# Tuning an antibody against F420H(2)-dependent quinone reductase

The target was the F420H(2)-dependent quinone reductase of Mycobacteriaceae: MSSAVVTPELLLVSTGAKTGRRRTTPLTYFTDGDRAVVVASNYGGSRHPAWYYNVLANPRVTISAGGYTGTFVGHEASGAERDRLWNLAKSFIPSYADYERLAGGRTIPVLTFTETD

The starting antibody Fv, with heavy (H:) and light (L:) chains each numbered sequentially and target residues left unprefixed: VH: EVKLLESGPGLVAPSESLSITCTISGFSVTSAALSWIRQPPGKGLEWLGVILIDGETDFNSLFKSRLSITRDNSKSQVFLEMDSLQTDDTAMYYCAKGKDTRIFAYWGQGTSVTVSS VL: EIVMTQSPKFMSTSIGDRVNITCKATQNILIDVTWYQQKPGQSPQALIFLASLRHTGVPARFTGSGSGTDFTLTINNVKSEDLADYFCLQDYTDELTFGSGTKLEIK

All structures and outcomes here are computed predictions, not measurements, and real binding may differ.

## 1. L:Leu30Gln + L:Leu50Trp

Engineered into the starting design, L:Leu30Gln + L:Leu50Trp was predicted to loosen binding. L:Leu30, in CDR-L1, had rested against the target's Leu11, Thr24 and Pro26, while L:Leu50, in CDR-L2, had covered Val13 and Thr62. The variant had no reliable docking position. A polar amide or a bulky indole could each have disturbed these largely nonpolar contacts. The starting design remained the baseline.

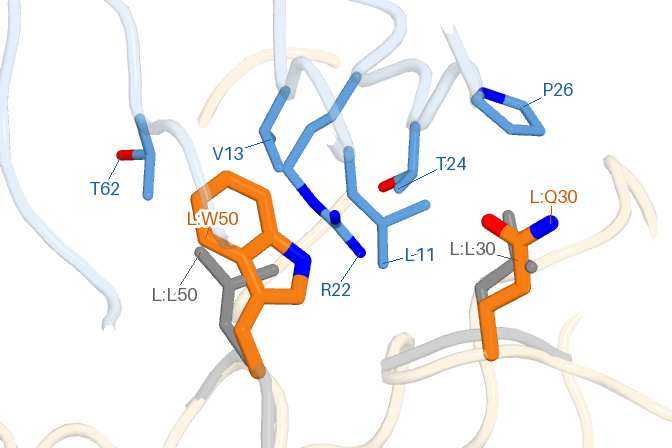
L:Leu30Gln and L:Leu50Trp overlaid on the earlier pose near Leu11, Val13, Thr24, Pro26 and Thr62, with old side chains gray, new ones orange and target residues blue. Here and below, any dashes link polar atoms that lie close in one sampled model; a bond that most other predictions lack is treated as absent in the text.

## 2. H:Arg102Lys + L:Leu53Val

Once H:Arg102Lys + L:Leu53Val was made, the modelled interaction was strengthened. Both arginine and lysine at H:102, in CDR-H3, only grazed Arg22. In CDR-L2, the smaller valine lay against Thr69 just as leucine had. The contacts did not explain the gain, and neither substitution could be credited alone. Both entered the baseline.

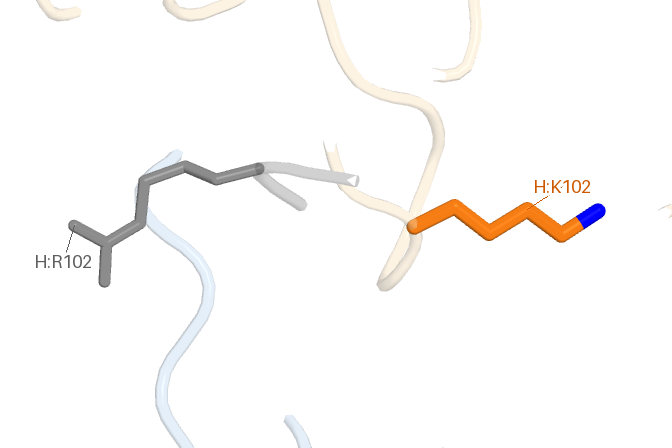
H:Arg102Lys, with the old binder laid onto the new pose and no target residue close enough to draw.

## 3. H:Asp54Thr + L:Ile31Thr

Variant H:Asp54Thr + L:Ile31Thr showed a large loss in predicted affinity. H:Asp54, in CDR-H2, had formed a backbone-to-backbone hydrogen bond with Lys18, and L:Ile31, in CDR-L1, had leaned on Leu11. The variant could not be placed with confidence. Threonine can make the same backbone bond, but its branching may have altered the loop, while at L:31 it offered Leu11 less hydrophobic surface.

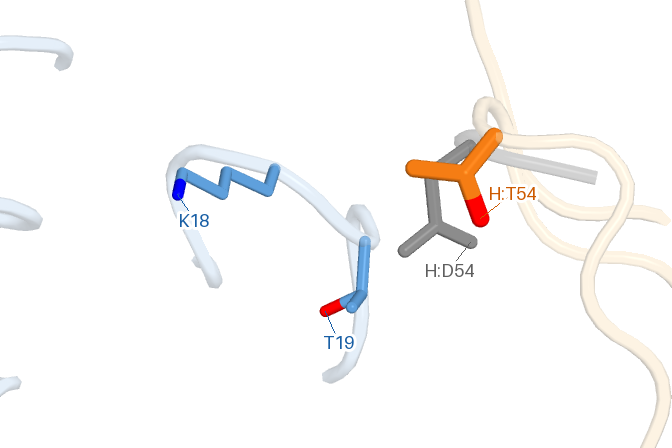
H:Asp54Thr overlaid on the earlier pose beside Lys18 and Thr19.

## 4. L:Ile31Asp + L:Asp91Trp

Introduced into the baseline, L:Ile31Asp + L:Asp91Trp was predicted to loosen binding sharply. No dependable pose emerged. The first substitution put a charge where isoleucine had met the nonpolar Leu11. The second replaced the CDR-L3 carboxylate that had formed a salt bridge with Arg22 with a large, neutral ring. Either mismatch might have been enough.

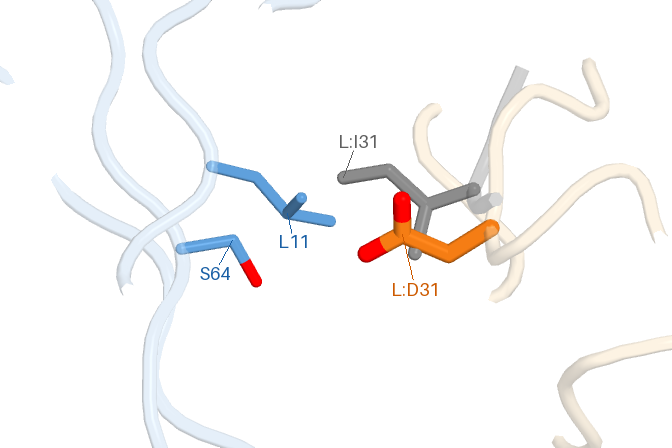
L:Ile31Asp overlaid on the earlier pose near Leu11 and Ser64.

## 5. L:Leu30Arg

With L:Leu30Arg in place, the computed interaction was severely undermined. Leucine had fitted against Leu11, Thr24 and Pro26, whereas the arginine variant found no convincing pose. As a lone substitution, this tied the loss to L:30. A long, charged side chain was probably a poor match for a patch that suited a compact hydrocarbon.

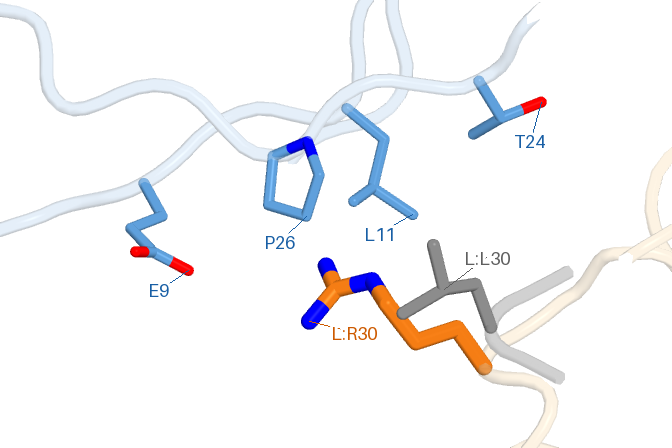
L:Leu30Arg overlaid on the earlier pose among Glu9, Leu11, Thr24 and Pro26.

## 6. H:Ile53Val + H:Asp100Asn

For H:Ile53Val + H:Asp100Asn, predicted affinity fell steeply. H:Ile53, in CDR-H2, had lain along Lys18, Thr19 and Gly20 and paired its backbone with that of Thr19. H:Asp100, in CDR-H3, had made a backbone hydrogen bond to Thr15. Although both substitutions looked conservative, the variant's placement was uncertain. Trimming a carbon from the isoleucine or neutralizing the aspartate could have been responsible.

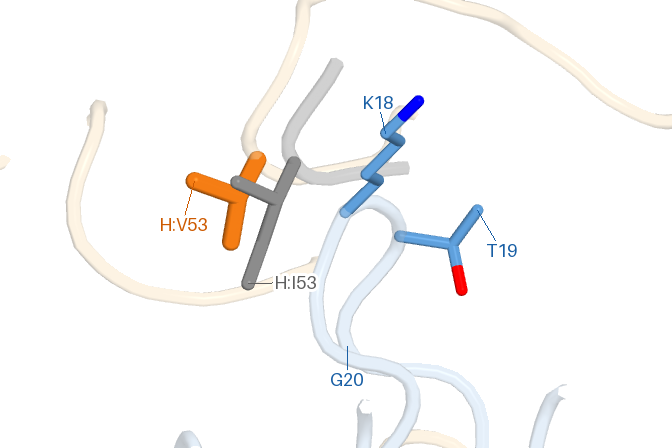
H:Ile53Val overlaid on the earlier pose next to Lys18, Thr19 and Gly20.

## 7. L:Leu30Phe

Built into the baseline, L:Leu30Phe was expected to weaken binding greatly. Leucine's contacts with Leu11, Thr24 and Pro26 gave way to a complex with no trustworthy arrangement. Phenylalanine is also hydrophobic, so oiliness alone did not appear sufficient. Together with the arginine result, this suggested that the site depended on leucine's size and branched shape.

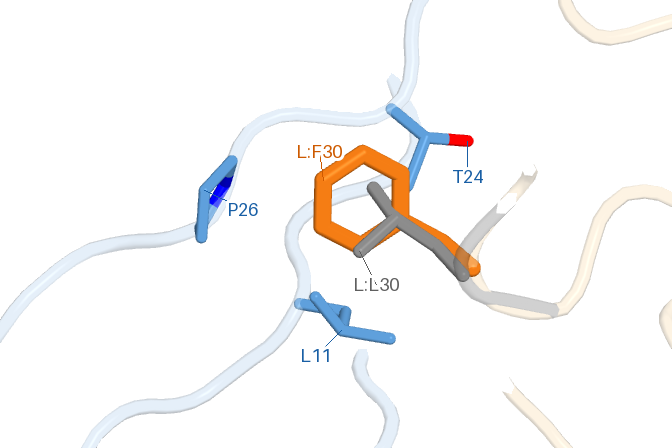
L:Leu30Phe with Leu11, Thr24 and Pro26.

## 8. H:Gly98Gln + H:Asp100Glu

After H:Gly98Gln + H:Asp100Glu, the predicted interaction grew stronger. Glycine at H:98 had made no lasting contact, but glutamine formed a hydrogen bond to the backbone of Gly20. Glutamate at H:100 kept the backbone hydrogen bond to Thr15 and added a salt bridge with Arg60, plausibly because its extra methylene brought the charge within reach.

Each CDR-H3 substitution thus gained a polar partner, though their shares of the improvement were unknown. Both were carried forward.

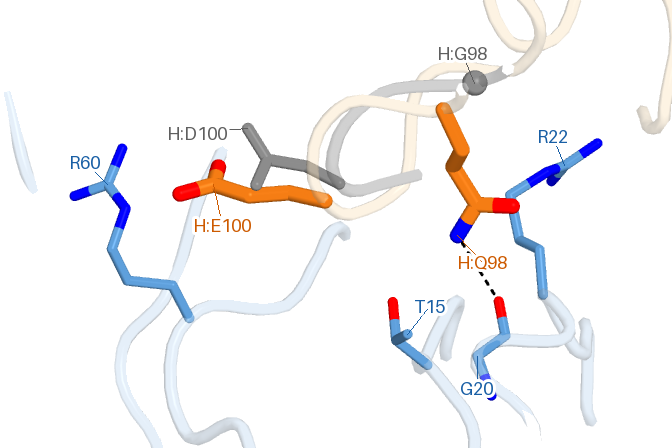
H:Gly98Gln and H:Asp100Glu with Thr15, Gly20, Arg22 and Arg60.

## 9. H:Ala33Pro

Variant H:Ala33Pro brought a gain in predicted affinity. Alanine at this CDR-H1 position had only brushed Thr19 and Gly20, while proline settled against Gly20. Glycine has no side chain, so the ring could approach its backbone closely, and proline may also have stiffened the binder's loop.

The gain came even though H:Ile53 lost its packing against Lys18 and H:Glu100 its backbone hydrogen bond to Thr15. H:Pro33 joined the baseline.

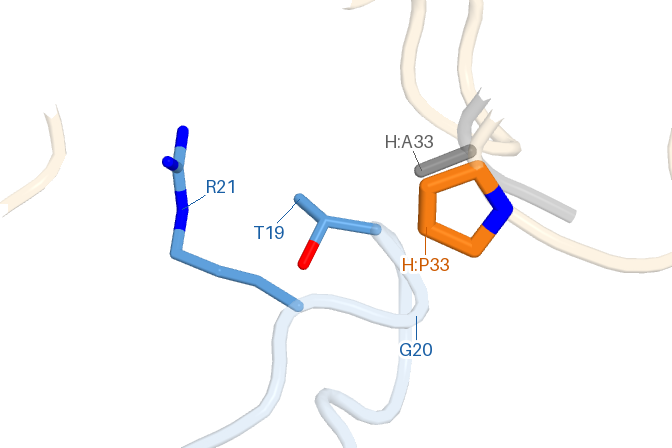
H:Ala33Pro beside Thr19, Gly20 and Arg21.

## 10. H:Leu52Tyr + L:Leu30Arg

Added to the updated baseline, H:Leu52Tyr + L:Leu30Arg was predicted to loosen binding substantially. H:Leu52, in CDR-H2, had nestled against Thr19 and Arg21, and L:Leu30 against Thr24 and Pro26. The variant yielded no reliable pose. Tyrosine may have crowded its site, but L:Leu30Arg had already been damaging alone, so little could be concluded about H:52.

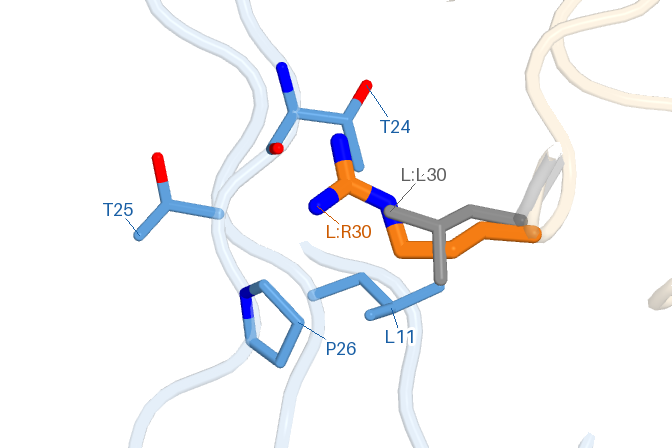
L:Leu30Arg overlaid on the earlier pose near Leu11, Thr24, Thr25 and Pro26.

## 11. H:Ile53Gly + L:Val53Leu

Once H:Ile53Gly + L:Val53Leu was introduced, the modelled interaction was badly undermined. The binding arrangement became unclear. Glycine removed the side chain that had covered Thr19 and Gly20, and its flexibility may have unsettled the backbone pairing with Thr19. The other substitution restored the original leucine opposite Thr69, which had docked well enough in the starting design. H:Ile53Gly was therefore the likelier cause, although it was not isolated.

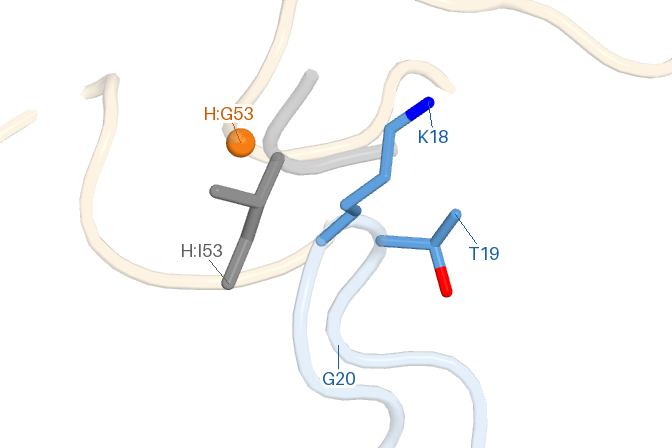
H:Ile53Gly overlaid on the earlier pose along Lys18, Thr19 and Gly20.

## 12. L:Leu30Gln + L:Leu50Asn

Variant L:Leu30Gln + L:Leu50Asn registered a large loss in computed affinity. In the baseline, L:Leu30 touched Thr24 and Pro26, and L:Leu50 touched Val13, Arg22 and Thr62. With amides at both positions, no credible pose was found. Burying an amide costs hydrogen bonds to water, and these surfaces may have offered little in return.

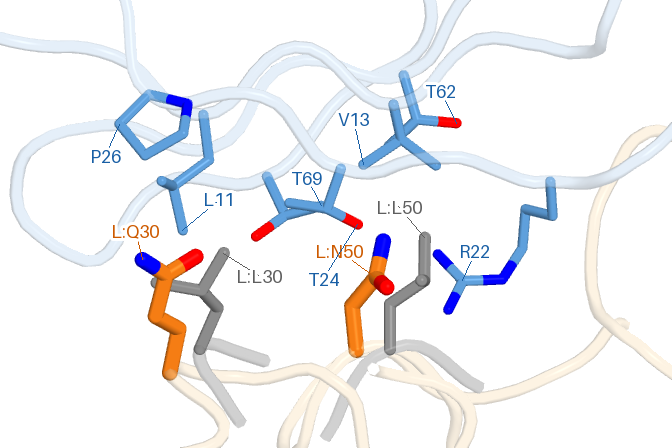
L:Leu30Gln and L:Leu50Asn overlaid on the earlier pose near Val13, Arg22, Thr24, Pro26 and Thr62.

## 13. H:Ile103Pro

Engineered into the baseline, H:Ile103Pro was predicted to preserve binding at about the same level. Isoleucine at this CDR-H3 position had no persistent target contact, and proline only skimmed Arg22. Elsewhere, H:Thr101 gained a backbone hydrogen bond to Arg22, and L:Asp91 began packing against that arginine. These additions brought no clear benefit, and the baseline kept its isoleucine.

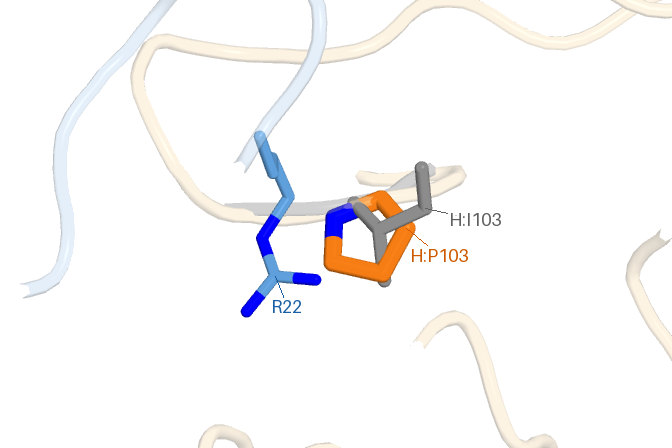
H:Ile103Pro near Arg22.

## 14. H:Thr30Asp + L:Ser52Thr

With H:Thr30Asp + L:Ser52Thr made, the expected interaction stayed much as in the baseline. Neither threonine nor aspartate at H:30, in CDR-H1, engaged the target consistently. Serine and threonine at L:52, in CDR-L2, both made only glancing contact with Thr69. These positions seemed too peripheral for the added charge or methyl group to matter, and neither substitution was kept.

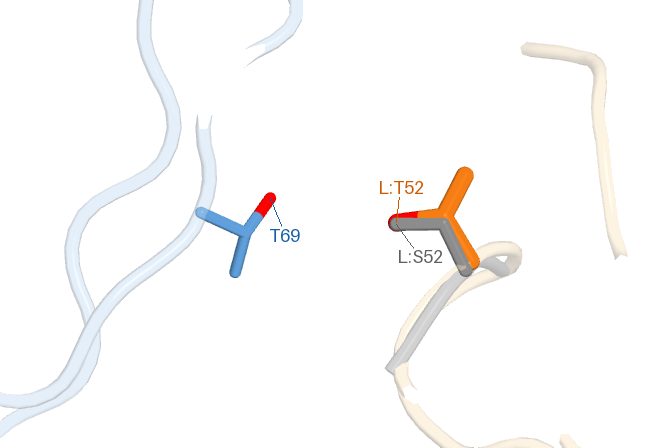
L:Ser52Thr beside Thr69.

## 15. L:Leu30Arg

Variant L:Leu30Arg, made alone on the current baseline, showed a steep drop in predicted affinity. Leucine had been seated against Thr24 and Pro26, and arginine again left the complex without a well-defined pose. The heavy-chain improvements made since variant 5 had not compensated for the apparent mismatch at this site.

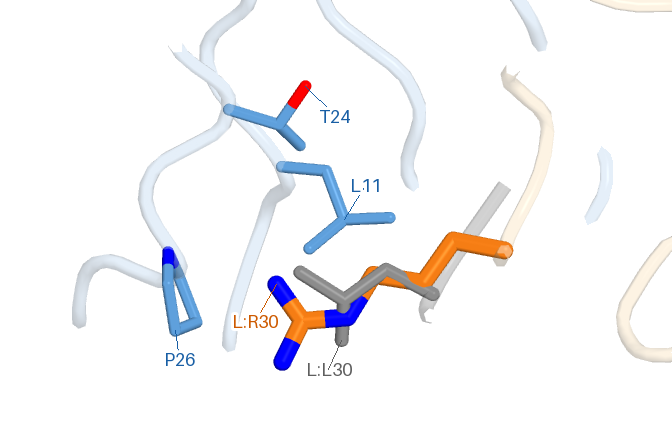
L:Leu30Arg with Leu11, Thr24 and Pro26.

## 16. L:Asp32Ala + L:Asp91Glu

Placed in the baseline, L:Asp32Ala + L:Asp91Glu was predicted to loosen binding. L:Asp32, in CDR-L1, had packed against Arg22, formed a salt bridge with it and made a hydrogen bond to Thr24. Alanine did none of this, whereas glutamate at L:91 retained that position's salt bridge to Arg22.

The surrounding contacts shifted too. H:Gln98 gained a hydrogen bond to Arg22, and both it and H:Ile103 packed against the arginine. Meanwhile, packing was lost between H:Asp54 and Lys18, H:Thr101 and Arg22, and L:Asp94 and Arg21. Removing one of the two carboxylates on Arg22 was the most plausible cause, though the longer glutamate may have contributed.

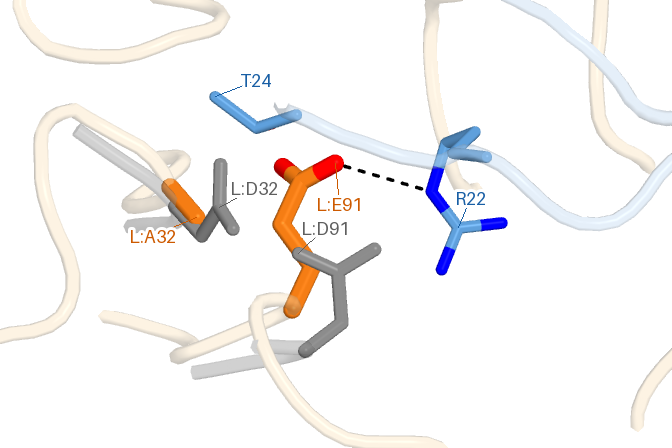
L:Asp32Ala and L:Asp91Glu with Arg22 and Thr24.

## 17. L:Ile31His + L:Leu50Trp

Once L:Ile31His + L:Leu50Trp was made, the predicted interaction was greatly weakened. L:Ile31 had rested on Leu11, and L:Leu50 on Val13, Arg22 and Thr62. The variant could not be docked with any certainty. Rigid rings may have fitted poorly where branched aliphatic side chains had sat, and histidine added polarity as well. The effects could not be separated, and the baseline was unchanged.

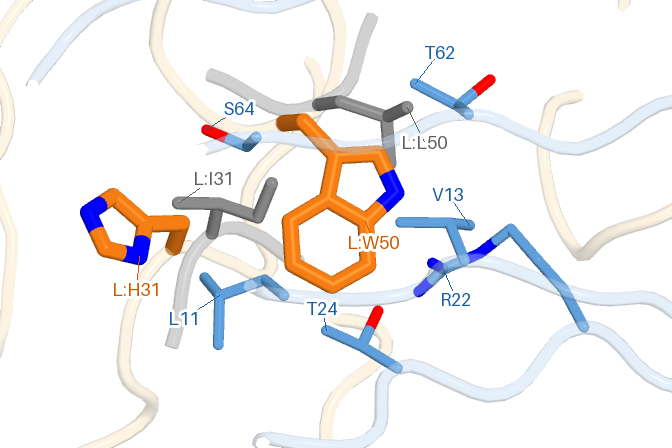
L:Ile31His and L:Leu50Trp overlaid on the earlier pose near Leu11, Val13, Arg22 and Thr62.

## The final design

The best design overall was variant 9, which carried H:Ala33Pro + H:Gly98Gln + H:Asp100Glu + H:Arg102Lys + L:Leu53Val. It was predicted to bind far better than the starting antibody, with a confidently modelled interface.

Its sequence: VH: EVKLLESGPGLVAPSESLSITCTISGFSVTSAPLSWIRQPPGKGLEWLGVILIDGETDFNSLFKSRLSITRDNSKSQVFLEMDSLQTDDTAMYYCAKQKETKIFAYWGQGTSVTVSS VL: EIVMTQSPKFMSTSIGDRVNITCKATQNILIDVTWYQQKPGQSPQALIFLASVRHTGVPARFTGSGSGTDFTLTINNVKSEDLADYFCLQDYTDELTFGSGTKLEIK

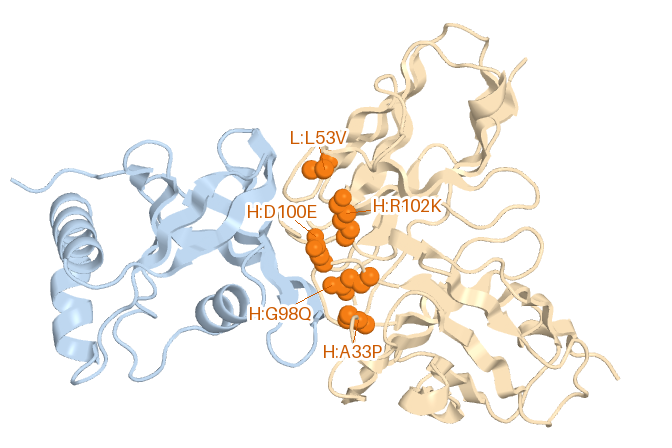
The whole final complex, with the target pale blue, the binder pale orange and side chains that differ from the start shown as orange spheres.

## What this target wants from a binder

The predictions favored acidic side chains facing the target's arginines. L:Asp32 and L:Asp91 shared Arg22, H:Asp58 paired with Arg21, L:Asp94 with Arg21 and Arg23, and H:Glu100 with Arg60. H:Asp58 and L:Asp94 were never varied, so their importance rested on contacts alone.

Along Lys18 to Arg21, the models favored a close fit to the target's backbone. H:Ile53 and H:Asp54 supplied main-chain hydrogen bonds, H:Leu52 covered Thr19 and Arg21, and Gly20 accepted both the ring of H:Pro33 and a hydrogen bond from H:Gln98.

On the neighboring strands, they favored modest, branched aliphatic side chains: L:Leu30 against Thr24 and Pro26, L:Ile31 against Leu11, L:Leu50 against Val13 and Thr62, and L:Val53 against Thr69. H:Thr101 added packing on Val13 and Arg22 and a hydrogen bond to Thr62.

The clearest thing to avoid was arginine or phenylalanine at L:30, since each sharply reduced predicted affinity by itself. Paired substitutions also argued, less directly, against polar or aromatic residues at L:31 and L:50, against shrinking H:Ile53, and against removing either carboxylate from Arg22.